The target was the glycerol operon regulatory protein from Micrococcaceae.

Target sequence: MTEPRRSSVQSVERALALIEVVASRGGAATLSELSSVTDLPAATVHRLLRTLITSGYLVQMQDRRYGLSDKLVPIGDAAARRNRL

Starting antibody Fv, with the heavy chain (HC) and light chain (LC) each numbered sequentially: VH: EVQLVESGGGLVQPGGSLRLSCVASGLTFDDYVVSWVRQAPGKGLEWVSAIIDDADVIYYSDSVKGRFTISRDSSMNTLYLQMDSLRVEDTAVYFCARGGDDDVGDDGDGTDAFAYWGQGTLVTVSS VL: QSVVTQPPSVSAAPGQKVTISCSGGSFSNPNYDVSWYQQLPGTAPKLLIYDDNKRPSGIPDRFSGSKSGTSATLDITGLQTGDEADYYCGTAKGNTLAWVFGGGTKLTVL

Modelled complex:
């Protein structure tokens, strides 16, 4: 069993991994795909996705897939501007 | 006050049907995993079915697949279990249950564990 | 097969400590957390421990959980007659919404 210091950041690591998986699949993914790729229980993934939606980082599309939010565009642009300096 | 209240249990003959309901008050089923869990008399807990309505995801235990149908009515904050082709081994108290959110513990970020339970409704399948 | 095993019963005197064990193959996977439920006679189950070792608000710290390898334990200290109940461990089953529970442990306080 892994020790407690890492448990306090695990949900952040998992949430960020979900964003990256959605991005790697062309900007949208299903709950089942996300659960399979991350090897997390579907209920765990769903709870994290709900938080990402309420925080504005993901959206749920009409077909029930989870997509990247437009909020990520200015964040990525800011990162890109730093690299050009 | 937070409550989950099951209803619709009763006595039915093998091959019969029943529809169970679970009404939530003080909490929502929207955007949560909601489950049916049953307990045969003198036995342990058995997960039966779960639904995430917003993700259009439904799962059933092998023991009930093809005979039971889980569904929701979000306007009434209600979970249903349609039970068809009932068998004696389906005799049990049926509970509805929901996972927790950030209100479960002081420093948790929610849990998949069943934080909320109803009191159960008894289904007896007997000839 | 996702089998979760508990002893059928344990007993101890008031004021003592008991340990209830729970074993399952999936417990060694850090992505699969163990939860514990208390069921007092004639009542619905109540969440006692989640995420292996966390307590919901209102659960006293004399209840504690741990997980190591394929084994999880619930420790109850300062036993009271009101702790007499059935105790279940449970975990998610695969990449689905399914759950598996242990068979339950009856605690008798003598």
């Amino acid at each position: 069993m892994t020790e407690p210091r890492r448990s306090s950041v695990q949900s952040v690591e998992r949430a960020l991994a979900l964003i990256e998986v959605v991005a790697s699949r062309g900007g949208a993914a299903t709950l089942s795909e996300l659960s399979s790729v991350t090897d997390l229980p579907a209920a765990t993934v769903h709870r994290l996705l709900r938080t990402l939606i309420t925080s504005g980082y993901l959206v749920q599309m009409q077909d029930r897939r989870y997509g990247l939010s437009d909020k990520l565009v200015p964040i990525g642009d800011a990162a890109a501007r730093r690299n050009r300096l | 006050e937070v409550q989950l209240v099951e209803s619709g249990g009763g006595l039915v003959q093998p091959g019969g049907s029943l529809r169970l309901s679970c009404v939530a008050s003080g909490l929502t089923f929207d955007d949560y995993v909601v489950s049916w869990v049953r307990q045969a008399p003198g036995k342990g807990l058995e997960w039966v079915s779960a639904i995430i309505d917003d993700a259009d995801v439904i799962y059933y235990s092998d023991s009930v697949k093809g005979r039971f149908t889980i569904s929701r009515d979000s306007s009434m904050n209600t979970l249903y279990l349609q039970m068809d082709s009932l068998r004696v081994e389906d005799t049990a108290v049926y509970f509805c249950a929901r996972g927790g959110d950030d209100d479960v513990g002081d420093d948790g970020d929610g849990t998949d564990a069943f934080a909320y339970w109803g009191q159960g409704t008894l289904v007896t399948v007997s000839s | 097969q996702s089998v979760v095993t508990q002893p059928p019963s344990v007993s101890a005197a008031p004021g003592q400590k008991v340990t209830i064990s729970c074993s399952g193959g999936s417990f060694s996977n850090p992505n699969y957390d163990v939860s514990w439920y208390q069921q007092l006679p004639g009542t619905a189950p109540k969440l006692l421990i989640y995420d292996d070792n966390k307590r919901p608000s209102g659960i006293p710290d004399r209840f504690s959980g741990s997980k190591s390898g394929t084994s999880a334990t619930l420790d109850i200290t300062g036993l009271q007659t009101g702790d007499e109940a059935d105790y279940y461990c449970g975990t998610a089953k695969g990449n689905t919404l399914a759950w598996v529970f242990g068979g339950g442990t009856k605690l008798t306080v003598l």

All structures here were computed, and every effect on binding is a prediction drawn from them rather than a measurement.

HC D54F, placed in the starting design, left predicted binding about where it was. The CDR-H2 aspartate had hydrogen-bonded to target H46 and made backbone hydrogen bonds with Q60 and R64. Phenylalanine kept only the R64 bond but packed against Q60, R64 and Y66, apparently an even trade of polar contact for packing. The starting design remained the reference.

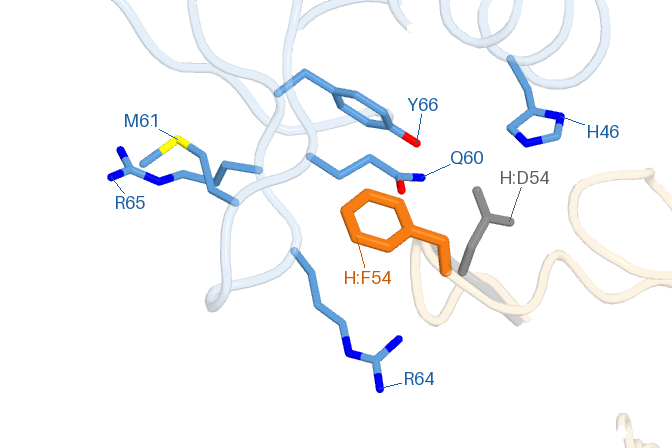
HC D54F, with the old side chain in gray, the new one in orange and target residues, including H46, Q60, R64 and Y66, in blue. Each close-up shows one of several predicted models, with close polar atoms joined by dashes; the text follows the consensus of the predictions, so the two can differ.

The model suggested that HC T111I left affinity essentially unchanged. Threonine and isoleucine both only grazed target R47 from CDR-H3, so the added hydrophobic bulk probably had little to work on. The mutation was not kept.

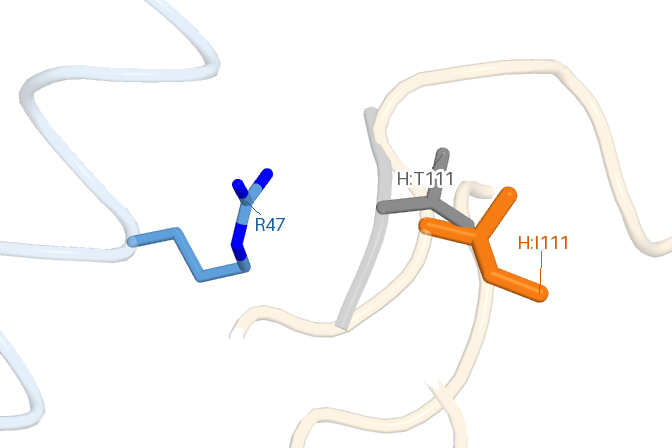
HC T111I beside target R47.

With LC N95T, predicted binding improved over the reference. The CDR-L3 asparagine had simply rested on target S35. Threonine added a backbone hydrogen bond with S35, packed against D39 and L40, and made a backbone-to-backbone hydrogen bond with A42, as did its neighbor LC T96. Its compact, β-branched side chain may have seated the loop against this turn between target helices. This design became the reference.

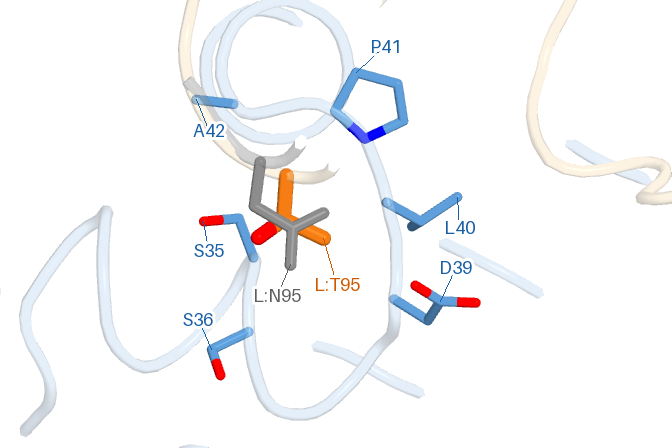
LC N95T with target S35, D39, L40 and A42.

Following HC I52L, the modeled complex was about equally stable. Leucine packed on target H46 from CDR-H2 as isoleucine had, suggesting that either hydrophobic shape would serve. The hydrogen bond between LC T95 and target S35 disappeared at no evident cost. Isoleucine was retained.

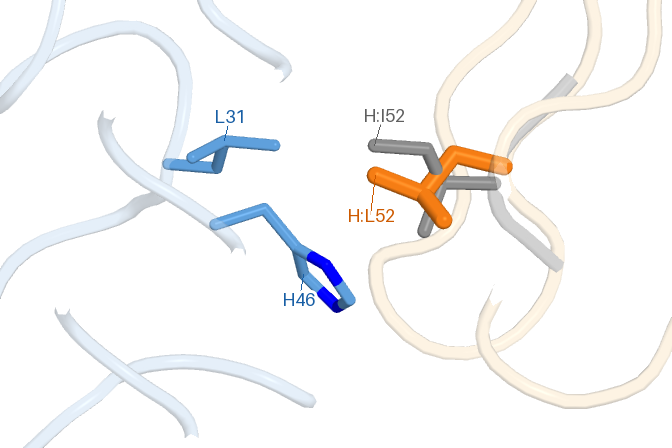
HC I52L near target L31 and H46.

For HC D54N, the prediction was no real change in affinity. Asparagine kept the backbone hydrogen bonds with target Q60 and R64 but lost contact with H46, which bonded to HC D31 instead. As with phenylalanine, the negative charge here seemed dispensable. The reference stood.

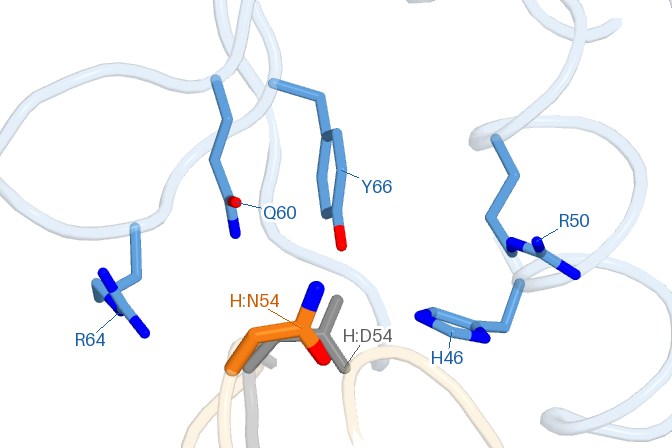
HC D54N with target H46, Q60 and R64.

HC A55G and LC T95S, introduced together, shifted predicted binding unfavorably. Glycine gave up alanine's packing on target L31. Serine still rested on S35 but lost the hydrogen bond there, along with the contacts to D39, L40 and A42. Each mutation removed a methyl group from the interface, and this design could not apportion the loss. Neither was kept.

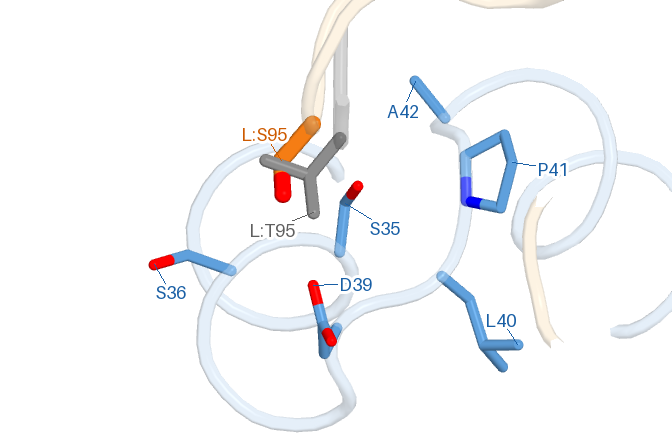
LC T95S with target S35, D39, L40 and A42.

The model suggested that HC I52S left affinity lower than before. Serine hardly reached target H46, and LC T95 lost its backbone bond to target A42. New H46 contacts from HC V33 and HC D53 did not compensate. Since leucine had been tolerated, the position probably needed enough nonpolar bulk to cover the histidine ring. The reference was unchanged.

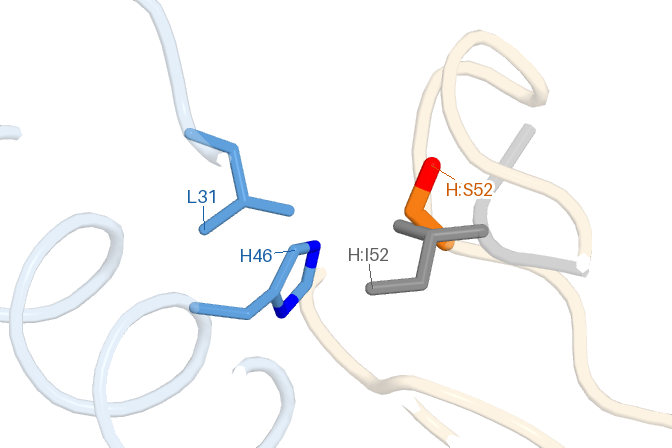
HC I52S near target L31 and H46.

With HC D53G and LC T95S, predicted binding deteriorated relative to the reference. The aspartate had only brushed target R64, and glycine made no steady contact. Serine held its S35 hydrogen bond this time but again lost D39, L40 and A42. The larger contact change was thus in the LC, although glycine could also have loosened CDR-H2. Both were dropped.

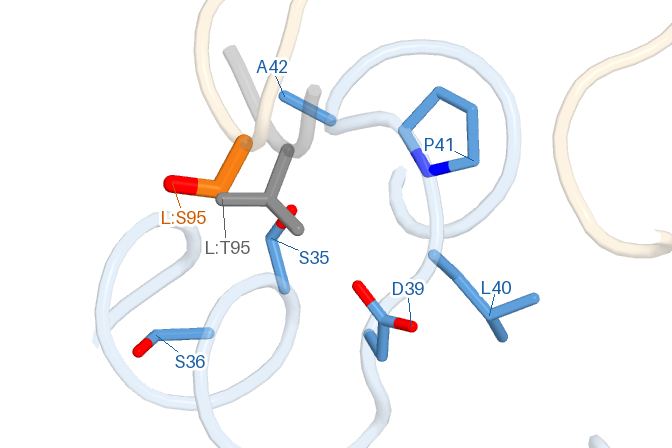
LC T95S against target residues S35 through A42.

Following HC I52Q and LC T96I, the complex was predicted to be much less stable. The original residues had packed on target H46 and bonded to the A42 backbone, respectively. The new design could not be placed on the target with confidence, so there were no reliable contacts to explain the drop or assign it to either mutation. It was set aside.

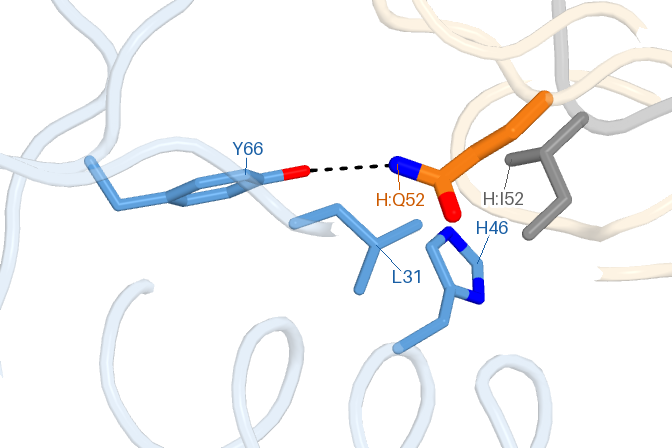
HC I52Q near target L31, H46 and Y66.

For LC G94V with LC T96I, the prediction was a large loss of affinity. Glycine had skimmed target P41, and valine merely skimmed D39, while isoleucine lost the backbone bond to A42. Farther away, HC D112 lost its packing on target T44 and its salt bridge with R47. Extra bulk on both sides of LC T95 may have reshaped CDR-L3 and shifted the whole Fv. Neither mutation was carried forward.

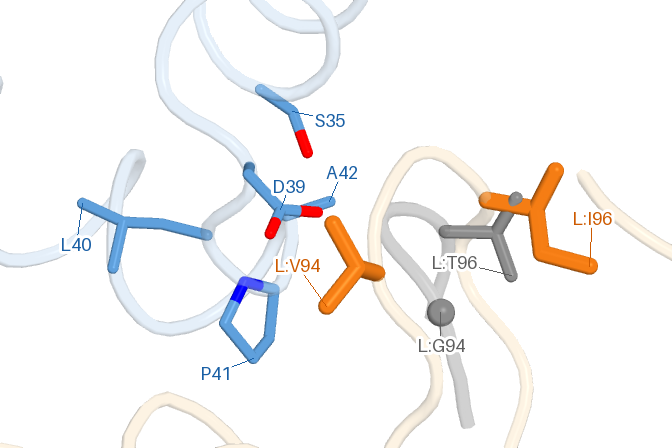
LC G94V and LC T96I with target D39, P41 and A42.

LC T95R and LC T96R, placed together in the reference, shifted predicted binding sharply for the worse. LC R95 kept the backbone bonds with target S35 and A42, reached S36 and formed a salt bridge with D39, but no longer packed on L40. LC R96 lost its A42 bond. The new charge pair evidently did not offset the cost, perhaps that of fitting long side chains into a close-lying loop. The reference stood.

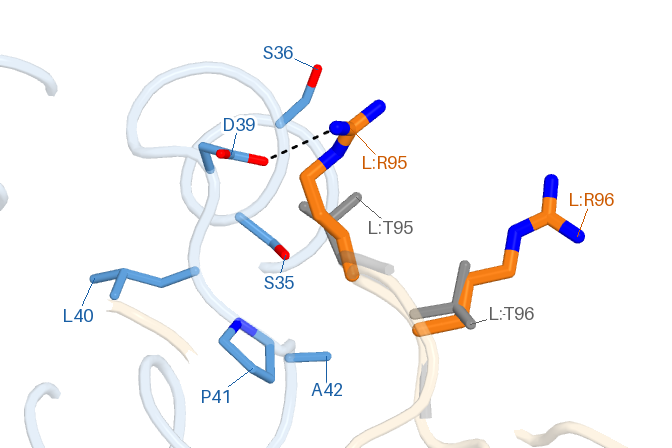
LC T95R and LC T96R with target S35, D39, L40 and A42.

The model suggested that HC I52L with HC G100Q left affinity about where it was. Leucine again packed on target H46, and glutamine, like glycine, only grazed R47. In CDR-H3, HC D102 and HC D109 gained salt bridges with target R50 and R14, respectively, while HC D112 lost its hold on T44. These changes may have canceled, and the pair was not kept.

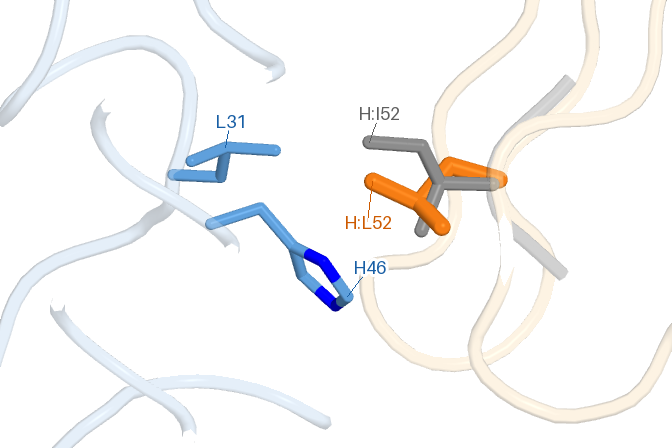
HC I52L beside target L31 and H46.

With HC V57I and HC G110R, predicted binding fell below the reference. Isoleucine packed on target L31 as valine had. Arginine replaced glycine's backbone hydrogen bond to target R47 with packing, and LC T95 lost its bond to S35. A positive charge beside R47 was a plausible liability, but the mutations were not separated. Both were dropped.

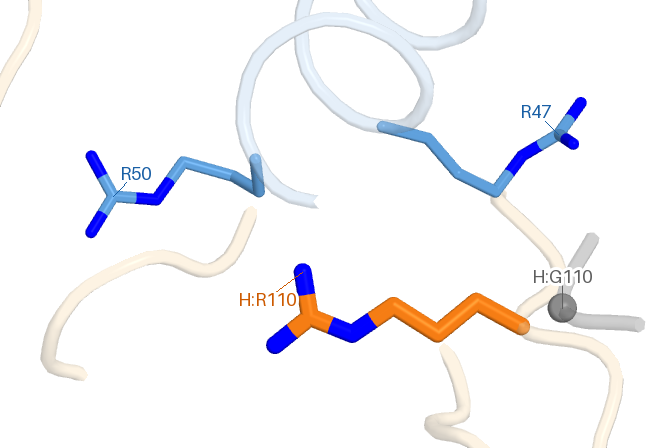
HC G110R near target R47 and R50.

Following LC T95S alone, the modeled complex was less stable. Serine kept its contacts with target S35 but lost the D39 and L40 packing and the A42 backbone bond. This isolated the value of threonine's methyl group, which probably both supplied packing and steadied the backbone. It also suggested that serine had contributed to the earlier losses involving it. Threonine stayed.

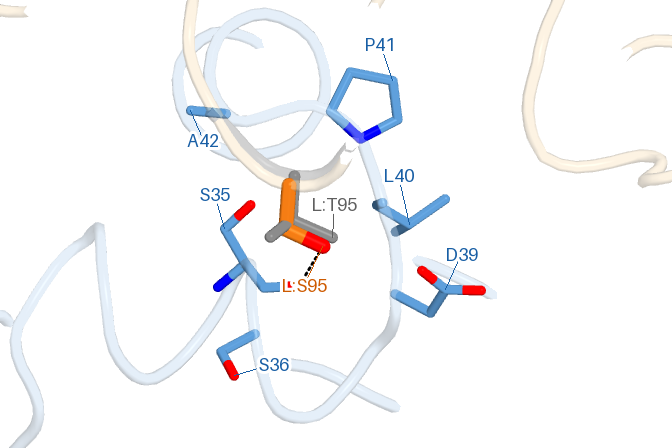
LC T95S near target S35, D39, L40 and A42.

For HC Y32D with HC G99R, the prediction was a gain of affinity. In CDR-H1, tyrosine had only brushed target H46, whereas aspartate formed a salt bridge with R50. In CDR-H3, glycine had made no steady contact, whereas arginine hydrogen-bonded to H46 and the A43 backbone and packed on R47. HC Y59 also gained a hydrogen bond to target S32. The new arginine lay close to the like charges of R47 and R50, a repulsion the new aspartate may have eased. Neither mutation could be credited alone, and the pair became the reference.

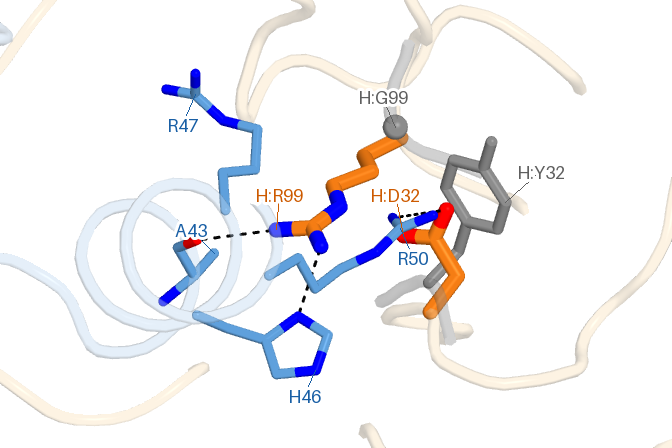
HC Y32D and HC G99R with target A43, H46, R47 and R50.

HC G110P and LC Y32A, added to that reference, shifted predicted binding unfavorably. Proline packed on target R47, which glycine by then only grazed, while alanine gave up most of the CDR-L1 tyrosine's packing on P41. Losing the aromatic ring against that proline was a plausible cause, as was stiffening CDR-H3. Neither mutation was kept.

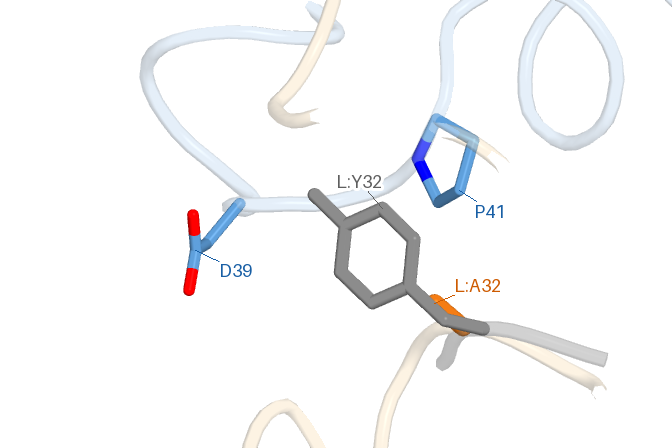
LC Y32A near target D39 and P41.

The best design carried LC N95T, HC Y32D and HC G99R. Its interface was modeled with confidence, and its predicted binding was far better than that of the starting design.

Final sequences: VH: EVQLVESGGGLVQPGGSLRLSCVASGLTFDDDVVSWVRQAPGKGLEWVSAIIDDADVIYYSDSVKGRFTISRDSSMNTLYLQMDSLRVEDTAVYFCARRGDDDVGDDGDGTDAFAYWGQGTLVTVSS VL: QSVVTQPPSVSAAPGQKVTISCSGGSFSNPNYDVSWYQQLPGTAPKLLIYDDNKRPSGIPDRFSGSKSGTSATLDITGLQTGDEADYYCGTAKGTTLAWVFGGGTKLTVL

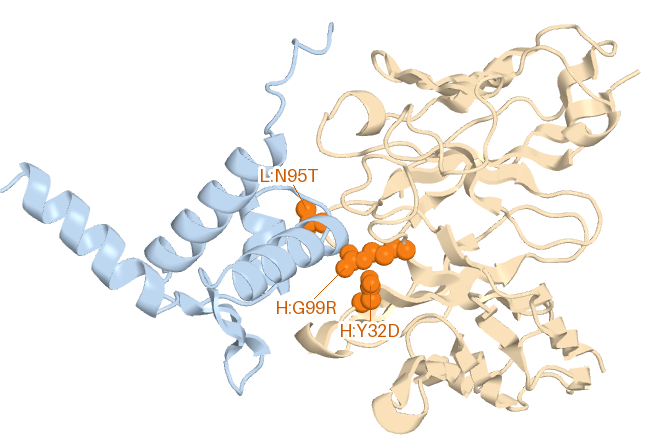
The final complex, with the target in pale blue, the binder in pale orange and the side chains that differ from the start as orange spheres.

Overall, the predictions favored a close LC fit along target S35 to A42. This rested on threonine at LC 95, in preference to serine or asparagine, with backbone bonds from LC T95 and LC T96 to A42. Around them, LC Y32 and LC A92 packed on P41, LC L97 covered A42 and A43, and LC N31 bonded to R14 and D39.

On the target helix bearing H46, R47 and R50, the predictions favored isoleucine or leucine at HC 52 and the pairing of aspartate at HC 32 with arginine at HC 99. HC D112, never mutated, anchored T44 and R47, while small nonpolar residues at HC 55 and HC 57 covered L31. HC 54 and HC 111 tolerated the substitutions tried.

The predictions argued against serine at HC 52 or LC 95. They also disfavored designs that enlarged LC 94 or LC 96, replaced HC G110, or trimmed HC A55 or LC Y32, although those mutations were only ever tested in pairs.